# Fitting a nanobody to a surface of mixed chemistry

How does a binder grip a surface where charged and oily side chains sit side by side? Covering hydrocarbon is usually favorable, but covering a charge costs it the water around it, so the binder must offer a polar partner or leave the tip exposed. This is the problem posed by a largely helical site on a bacterial methylated-DNA-[protein]-cysteine S-methyltransferase DNA binding domain-containing protein.

The target sequence: MNDFFEQVYAIVGKIPYGKVVSYGEISWMLGRPRSAREVGRAMRFCPEKLPCHRVVRADGSITGDSHAEVRKILLENEGITFLPGGRVDMKTHRWSG

The starting binder, a nanobody of 126 residues: EVQLVESGGGLVQPGGSLRLSCAASGRLDNLFMMAWFRQAPGQEREFVAGILVRSSKELYADSVRGRFTNSRDNSKNTLYLQMNSLRAEDTAVYYCAAILSSSKSAYSWHSLKRYWGQGTLVTVSS

The two are predicted to dock like this:
């Protein structure tokens, strides 16, 4: 859906450097608290110009496939730290909107 | 297809310097990132340094920041890594990587394609 995807991308464009937000938090910001899966779908097509790497799972995990490594590289270069076990330190880096 | 050829590895004393080169050829359309990774014996391959092609933003692992400098010569499609103040822990095979996006109109994380060179050995030993 173009309108929903564009709303997701508008929020993504606002995520500050060195901060992250979860898929579920984006769905809540849009007034659609049960649409985290649909947010995930929108993120598969996230424009390169946006900070797409700043969207993670609520527990700070990122996928273990090859694109997860690129996302981790980008996050670490913004000063984002990872907990033992490979999850983003959400307590420190979460963006509250 | 993309081909990557690394060179410049060797034996060097602690505190010394080396310069690595990576010549890229083939289809480099939609090149997203060029990067150096390294792998020490018994360890997983780890990111060292990279350059985002469109923004020219330089990326570094914390362990090498301030000691290593990467740069890219667009006219020759060559990525360089200047390694200064080398330490024993820098001993590894260094790999060049090219990361391409397969999407023309929208970047998709699931569409990244990675190409690797054969690697060049750097040994830092007294």

All structures and binding effects here are model predictions, and experiments might show something different. Residues are numbered sequentially along each chain, not by an antibody scheme. Mutations are always in the binder, and each variant is built from the running best.

## The loops around target E48

At the start, binder F32, R54 and Y107, from the loops CDR1, CDR2 and CDR3 respectively, all lie against target E48.

When F to Y at position 32, L to P at position 59 and Y to H at position 107 are introduced, predicted binding is greatly weakened. The variant cannot be placed reliably on the target, so its contacts are unknown. Binder L59 originally rests on target N77, and proline, which lacks a backbone NH, may distort that strand. The starting design stays.

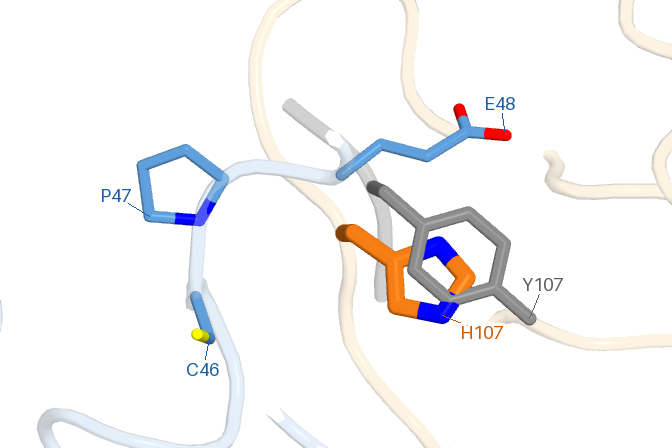
Y to H at position 107, with the old side chain gray, the new one orange, and target C46, P47 and E48 blue. Each close-up shows one of several predicted models, with close polar atoms joined by dashes; only those that persist from model to model count as bonds in the text.

The bottom line on L to P at position 59, A to E at position 106 and W to F at position 109 is much poorer predicted binding. Binder W109 starts against target C52 and H53, but again no dependable arrangement emerges for comparison. The recurring proline is a suspect, although it is not tested alone.

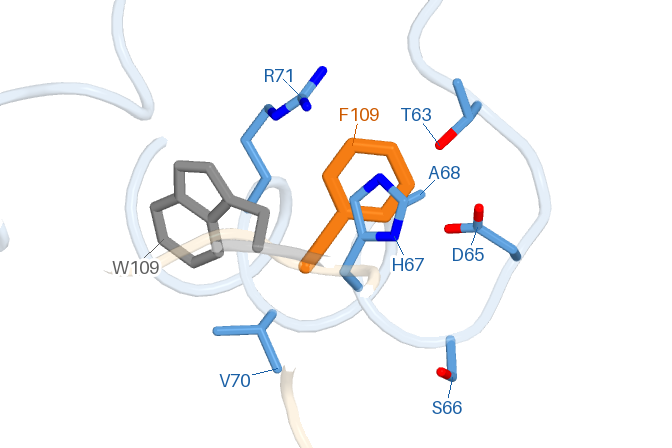
W to F at position 109, with the variant laid onto the earlier pose near target H67, V70 and R71.

Another variant carries S to G at position 108, W to S at position 109 and R to W at position 114. It is predicted to bind about as well as the running best, which it does not replace. The binder shifts, giving up the S108 hydrogen bond to the backbone of target R44 and the W109 packing. Meanwhile W114 settles against target E69 and V70, perhaps offsetting those losses.

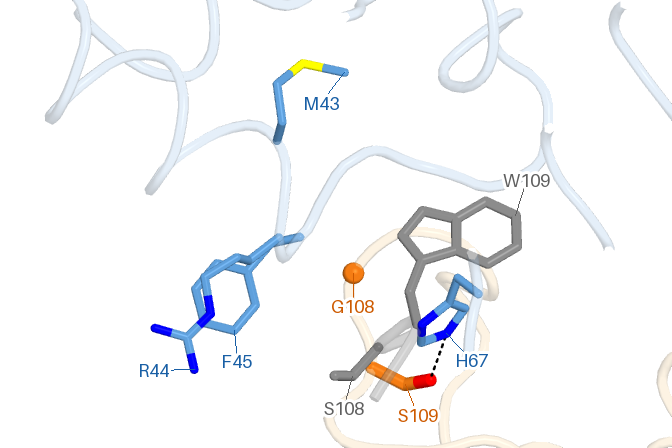
W to S at position 109 and S to G at position 108, with the old binder laid onto the new pose near target R44, F45 and H67.

After R to S at position 54 and Y to G at position 107, the binder is expected to hold on about as tightly as the running best does. Both positions lose contact with target E48, including the salt bridge from R54, while G107 gains a hydrogen bond between its backbone and that of target C46. Gain and loss may cancel, and neither mutation is kept.

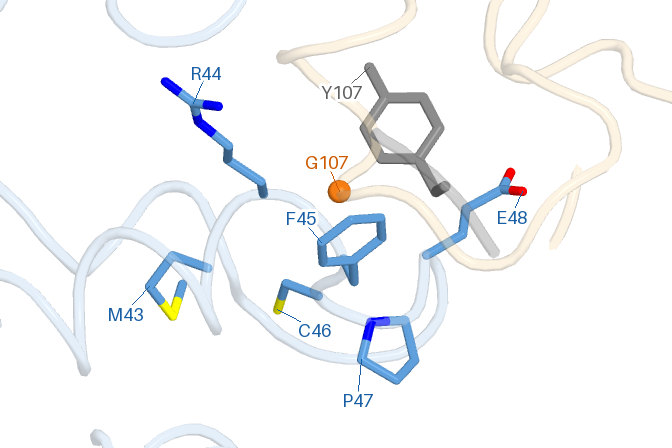
Y to G at position 107, beside target F45, C46, P47 and E48.

## CDR3 from target R44 to V70

Y to F at position 107, paired with H to F at position 110, improves predicted affinity. F107 still leans on target E48 and also makes the backbone bond to target C46. F110 lies against target R44 as histidine did, and its less polar ring may better suit arginine's hydrocarbon stem. The credit cannot be divided, and both mutations enter the running best.

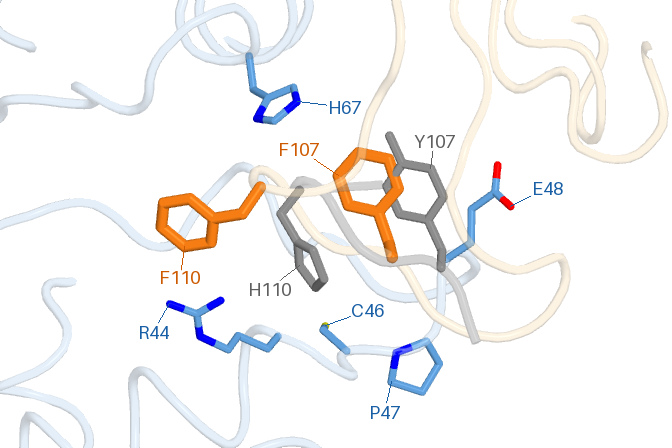
Y to F at position 107 and H to F at position 110, with target R44, C46, E48 and H67.

When L to F at position 59, F to Q at position 110 and L to W at position 112 go into this design, modelled binding falls sharply. The old residues touch target I73, L74 and N77 (from L59), R44 (from F110) and H67 (from L112). Larger rings might crowd the leucine sites, but without a trustworthy structure that is a guess. The variant is dropped.

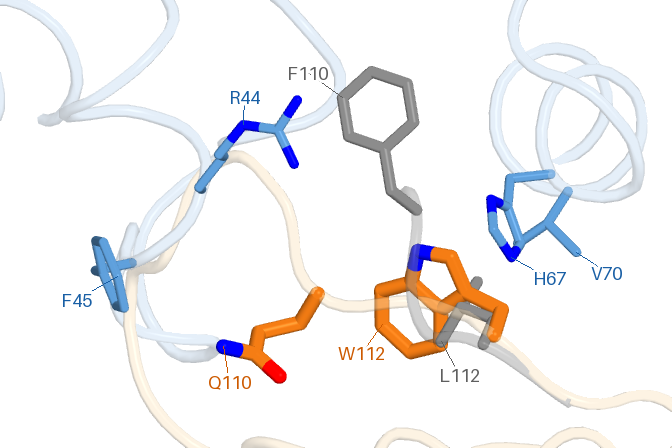
F to Q at position 110 and L to W at position 112, laid onto the earlier pose near target R44, H67 and V70.

For E to L at position 58, S to G at position 105 and R to W at position 114, the verdict is improved predicted binding. Position 58 only grazes target N77 either way, and position 105 has no consistent partner. The visible change is at 114, which trades a salt bridge with target E69 for a broad ring across target S66, E69 and V70. Binder F32 also reaches that valine, while W109 loses its packing against target H53 and H67. Covering the valine plausibly helps, though no mutation is isolated. All three are carried forward.

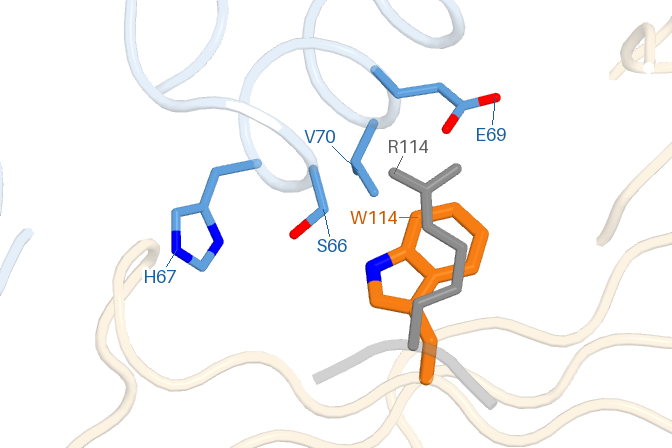
R to W at position 114, with target S66, H67, E69 and V70.

## CDR2 and the neighbors of target H67

A variant with R to Y at position 54 and L to A at position 112 is built from the running best. It is the weaker binder in the prediction and is set aside. Y54 rests on target K49 but cannot replace the salt bridge to target E48. New backbone hydrogen bonds from binder S111 and A112 to target H67 apparently do not make up for what is lost.

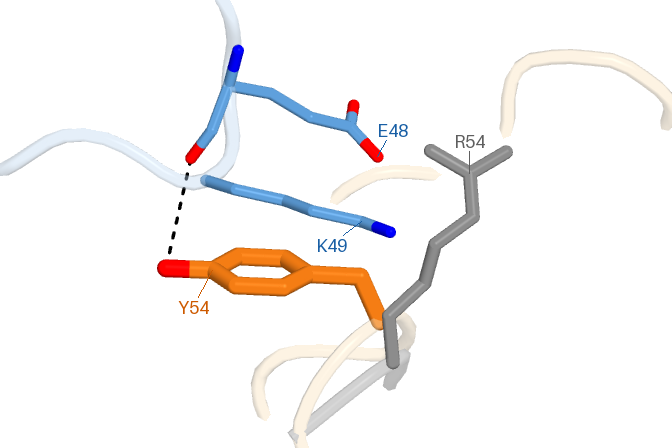
R to Y at position 54, beside target E48 and K49.

After L to I at position 59 and S to V at position 111, the modelled grip is looser, so the running best stands. Position 111 just brushes target H67 before and after. I59 keeps target N77 but loses L74, and the backbone of binder Y60 no longer bonds to that asparagine. Isoleucine is the same size as leucine but branches nearer the backbone, which suggests that shape matters here.

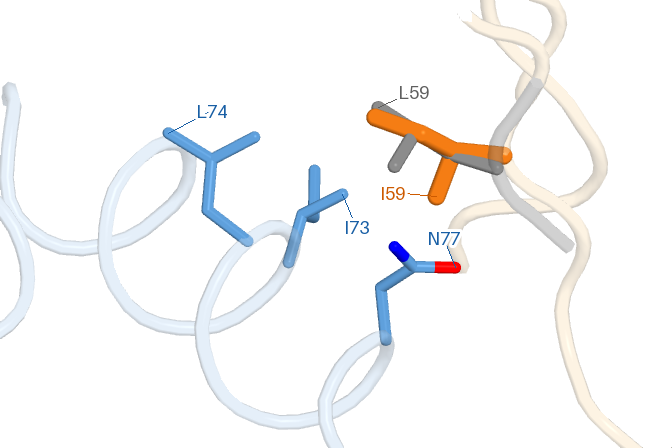
L to I at position 59, with target I73, L74 and N77.

## CDR3 over target C46, C52 and H53

Together, F to G at position 107 and W to L at position 109 raise predicted affinity. Position 107 exchanges ring packing on target E48 for the backbone bond to target C46, which F107 makes in some designs but not in the one being mutated. W109 lay against target C52, V70 and R71, whereas L109 covers target C52, H53 and R71.

The neighbors gain too: binder S108 hydrogen-bonds to target E48, and F110 reaches target M43 and C52. Smaller residues may let the whole loop seat better, so look beyond the mutated position when judging a change. This variant becomes the running best.

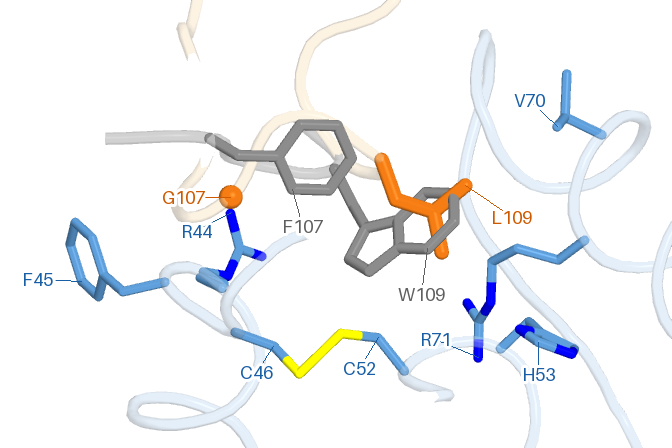
W to L at position 109 and F to G at position 107, with target C46, C52, H53 and R71.

When A to Y at position 106, G to F at position 107 and S to Y at position 108 are introduced, computed binding weakens, and none is kept. The binder shifts. Y106 meets target F45, F107 takes over target C52 and H53 from binder L109, and Y108 leaves target E48 for packing and hydrogen bonds around target R71. The new contacts look generous and do not readily explain the decline.

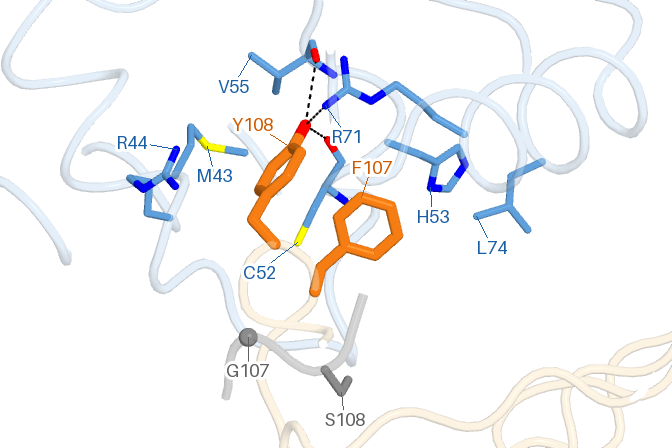
S to Y at position 108 and G to F at position 107, with the old binder laid onto the new pose near target M43, C52, H53 and R71.

## The flanks of CDR3, at target S66 and E48

The upshot of L to S at position 112 and K to E at position 113 is far poorer predicted binding. S112 keeps the backbone bond to target S66 but loses leucine's cover of target H67 and V70. E113 only skims target S66, though reversing a charge on a loop near target E69 could add repulsion. Binder S108 and F110 also lose contacts, and the pair is discarded.

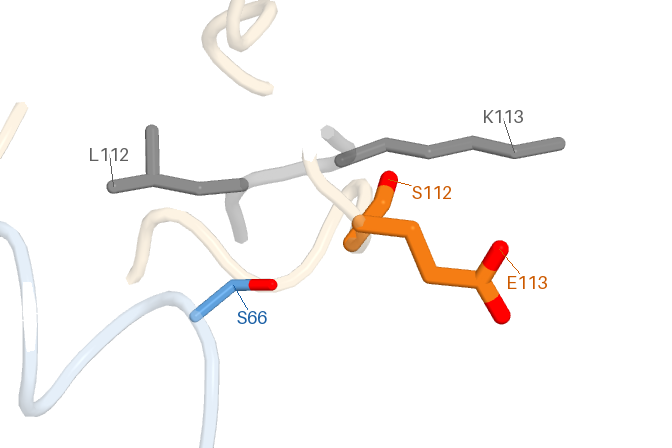
L to S at position 112 and K to E at position 113, with the old binder laid onto the new pose beside target S66.

The variant with A to Y at position 106 and S to Y at position 108 comes from the same running best, and is predicted to be the weaker of the two. Y106 lies on target P47, and Y108 on target E48 and C52. However, the serine's hydrogen bond is gone, and binder F110 leaves target C52 and R71. The rings may gain their contacts at a neighbor's expense.

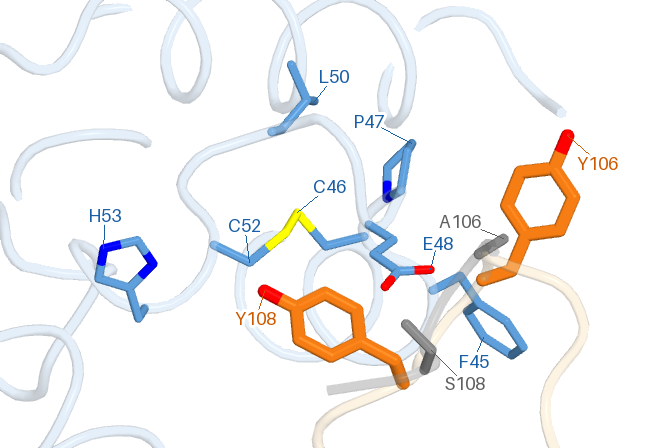
S to Y at position 108 and A to Y at position 106, with target P47, E48 and C52.

After A to Y at position 106 and L to S at position 112, the binder is expected to hold on more loosely. Y106 makes only glancing contact, as alanine did, and S112 again gives up the packing on target H67 and V70. Binder L109 also comes off target C52 and H53, suggesting that changes on the flanks unsettle the middle of the loop.

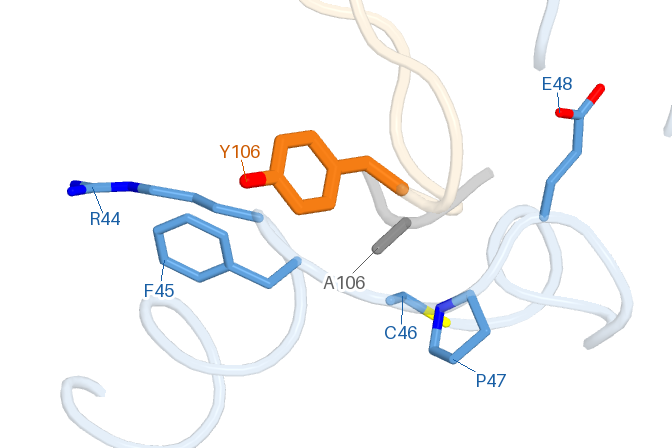
A to Y at position 106, near target R44, C46, P47 and E48.

Combining A to Y at position 106 with G to F at position 107 greatly lowers predicted affinity. The backbone bond to target C46 survives, but F107 again occupies target C52 and H53 in place of binder L109, and S108 loses its bond to target E48. Phenylalanine was acceptable at 107 alongside W109, so its effect probably depends on its neighbors, here including Y106.

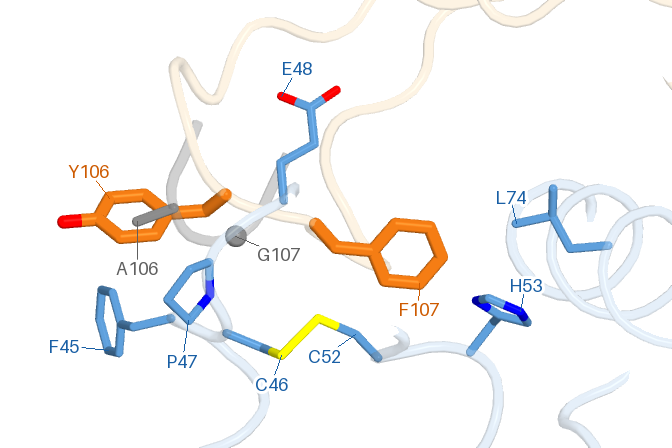
G to F at position 107 and A to Y at position 106, with target F45, C46, C52, H53 and L74.

When F to Y at position 32 and S to Y at position 108 are introduced, modelled binding is weakened. Position 32 moves from target E48 to V70, and Y108 rests on target C46 instead of bonding to the glutamate. Binder L109 and F110 both lose packing, which may account for part of the cost.

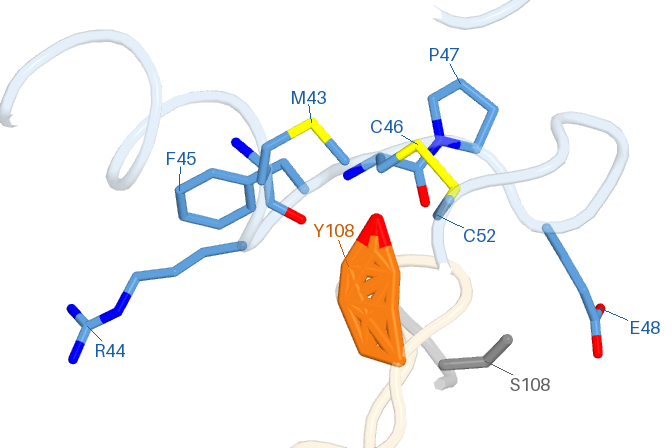
S to Y at position 108, with target M43, C46, E48 and C52.

The bottom line on S to Y at position 108 with L to S at position 112 is poorer predicted binding. Y108 hardly reaches target H67 and V70, and S112 has no lasting contact. The backbone bond from binder G107 to target C46 also disappears, so the loop appears to loosen on both flanks.

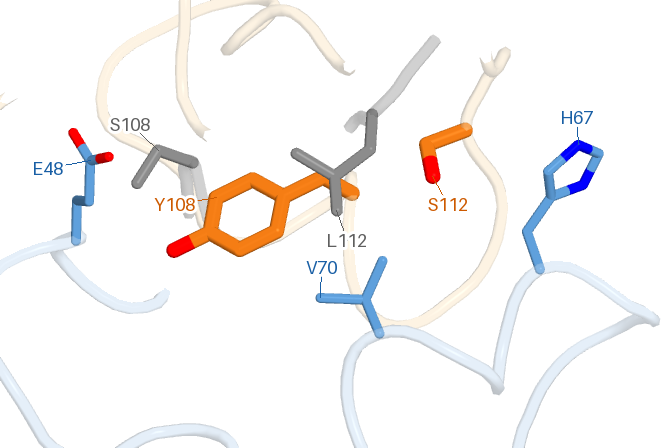
S to Y at position 108 and L to S at position 112, with the old binder laid onto the new pose near target E48, H67 and V70.

I to L at position 99, A to Y at position 106 and S to Y at position 108 are built into the unchanged running best. The result is computed to be the weaker binder. L99 sits more fully against target V70 than isoleucine did, and the tyrosines lie much as they do without it. That added contact does not appear to rescue the pair, and binder F110 again loses target C52.

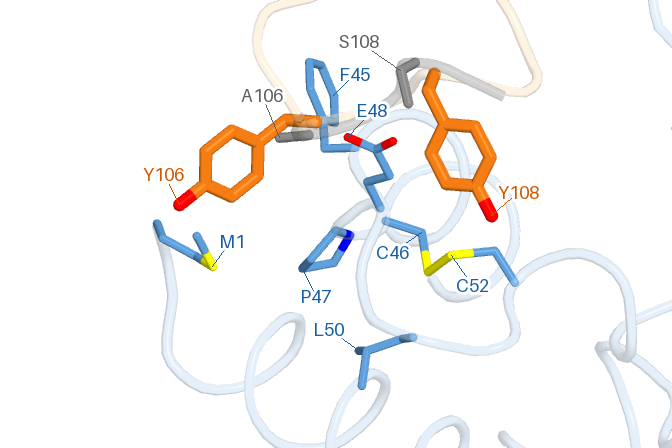
S to Y at position 108 and A to Y at position 106, near target F45, P47, E48 and C52.

After R to G at position 54 and A to L at position 106, the predicted hold is far looser. L106 adds no firm contact, while target E48 loses both its salt bridge to binder R54 and its hydrogen bond to binder S108. Removing R54 was tolerated in an earlier pairing, so the cost here may reflect the glutamate losing both partners, or binder F110 slipping off target C52 and R71.

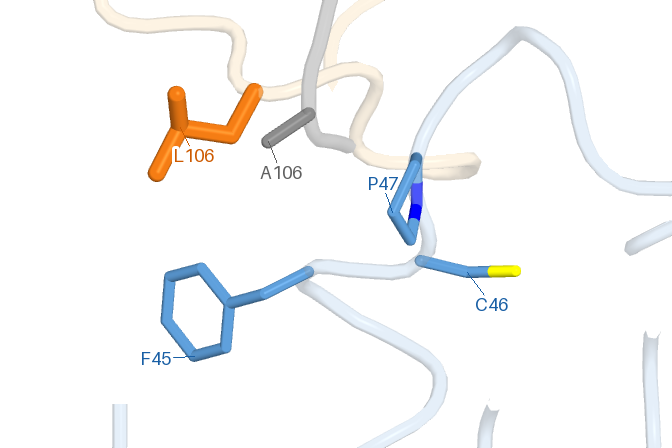
A to L at position 106, beside target F45, C46 and P47.

## The whole interface

The best design overall is the one that introduces G107 together with L109. It is predicted to bind far better than the start, with a confidently modelled interface. Its net mutations are E to L at position 58, S to G at position 105, Y to G at position 107, W to L at position 109, H to F at position 110 and R to W at position 114.

Its sequence: EVQLVESGGGLVQPGGSLRLSCAASGRLDNLFMMAWFRQAPGQEREFVAGILVRSSKLLYADSVRGRFTNSRDNSKNTLYLQMNSLRAEDTAVYYCAAILSSSKGAGSLFSLKWYWGQGTLVTVSS

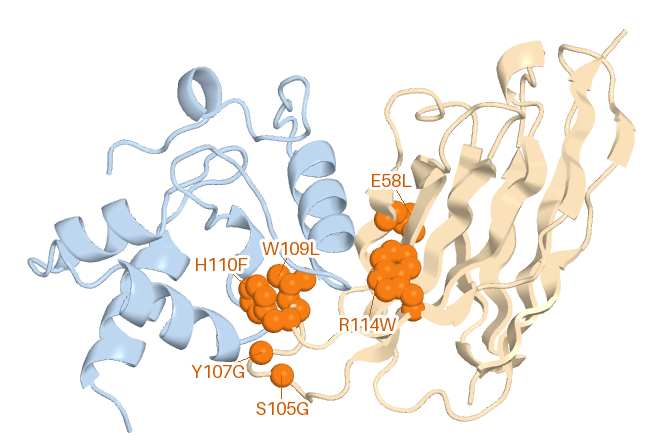
The whole final complex, with the target pale blue, the binder pale orange and side chains that differ from the start as orange spheres.

The predictions favor a CDR3 that is small from positions 105 to 108 and offers hydrophobic side chains beyond. Binder G105 and G107 pair their backbones with those of target E48 and C46, and S108 supplies a hydrogen bond to the glutamate. Binder L109 covers target C52 and H53, F110 spreads across target M43, R44 and R71, and L112 and W114 close over target V70.

Outside CDR3, they favor keeping binder R54 opposite target E48 and L59 against target L74 and N77. Binder F32, M33, F37, F47 and L52 provide further packing, and the backbone of Y60 bonds to target N77.

They disfavor bulky residues at 106 to 108 once L109 is in place, substitutes for the leucines at 59 and 112, and stripping target E48 of its polar partners. Because every variant carries several mutations, these preferences are firmer for combinations than for single residues.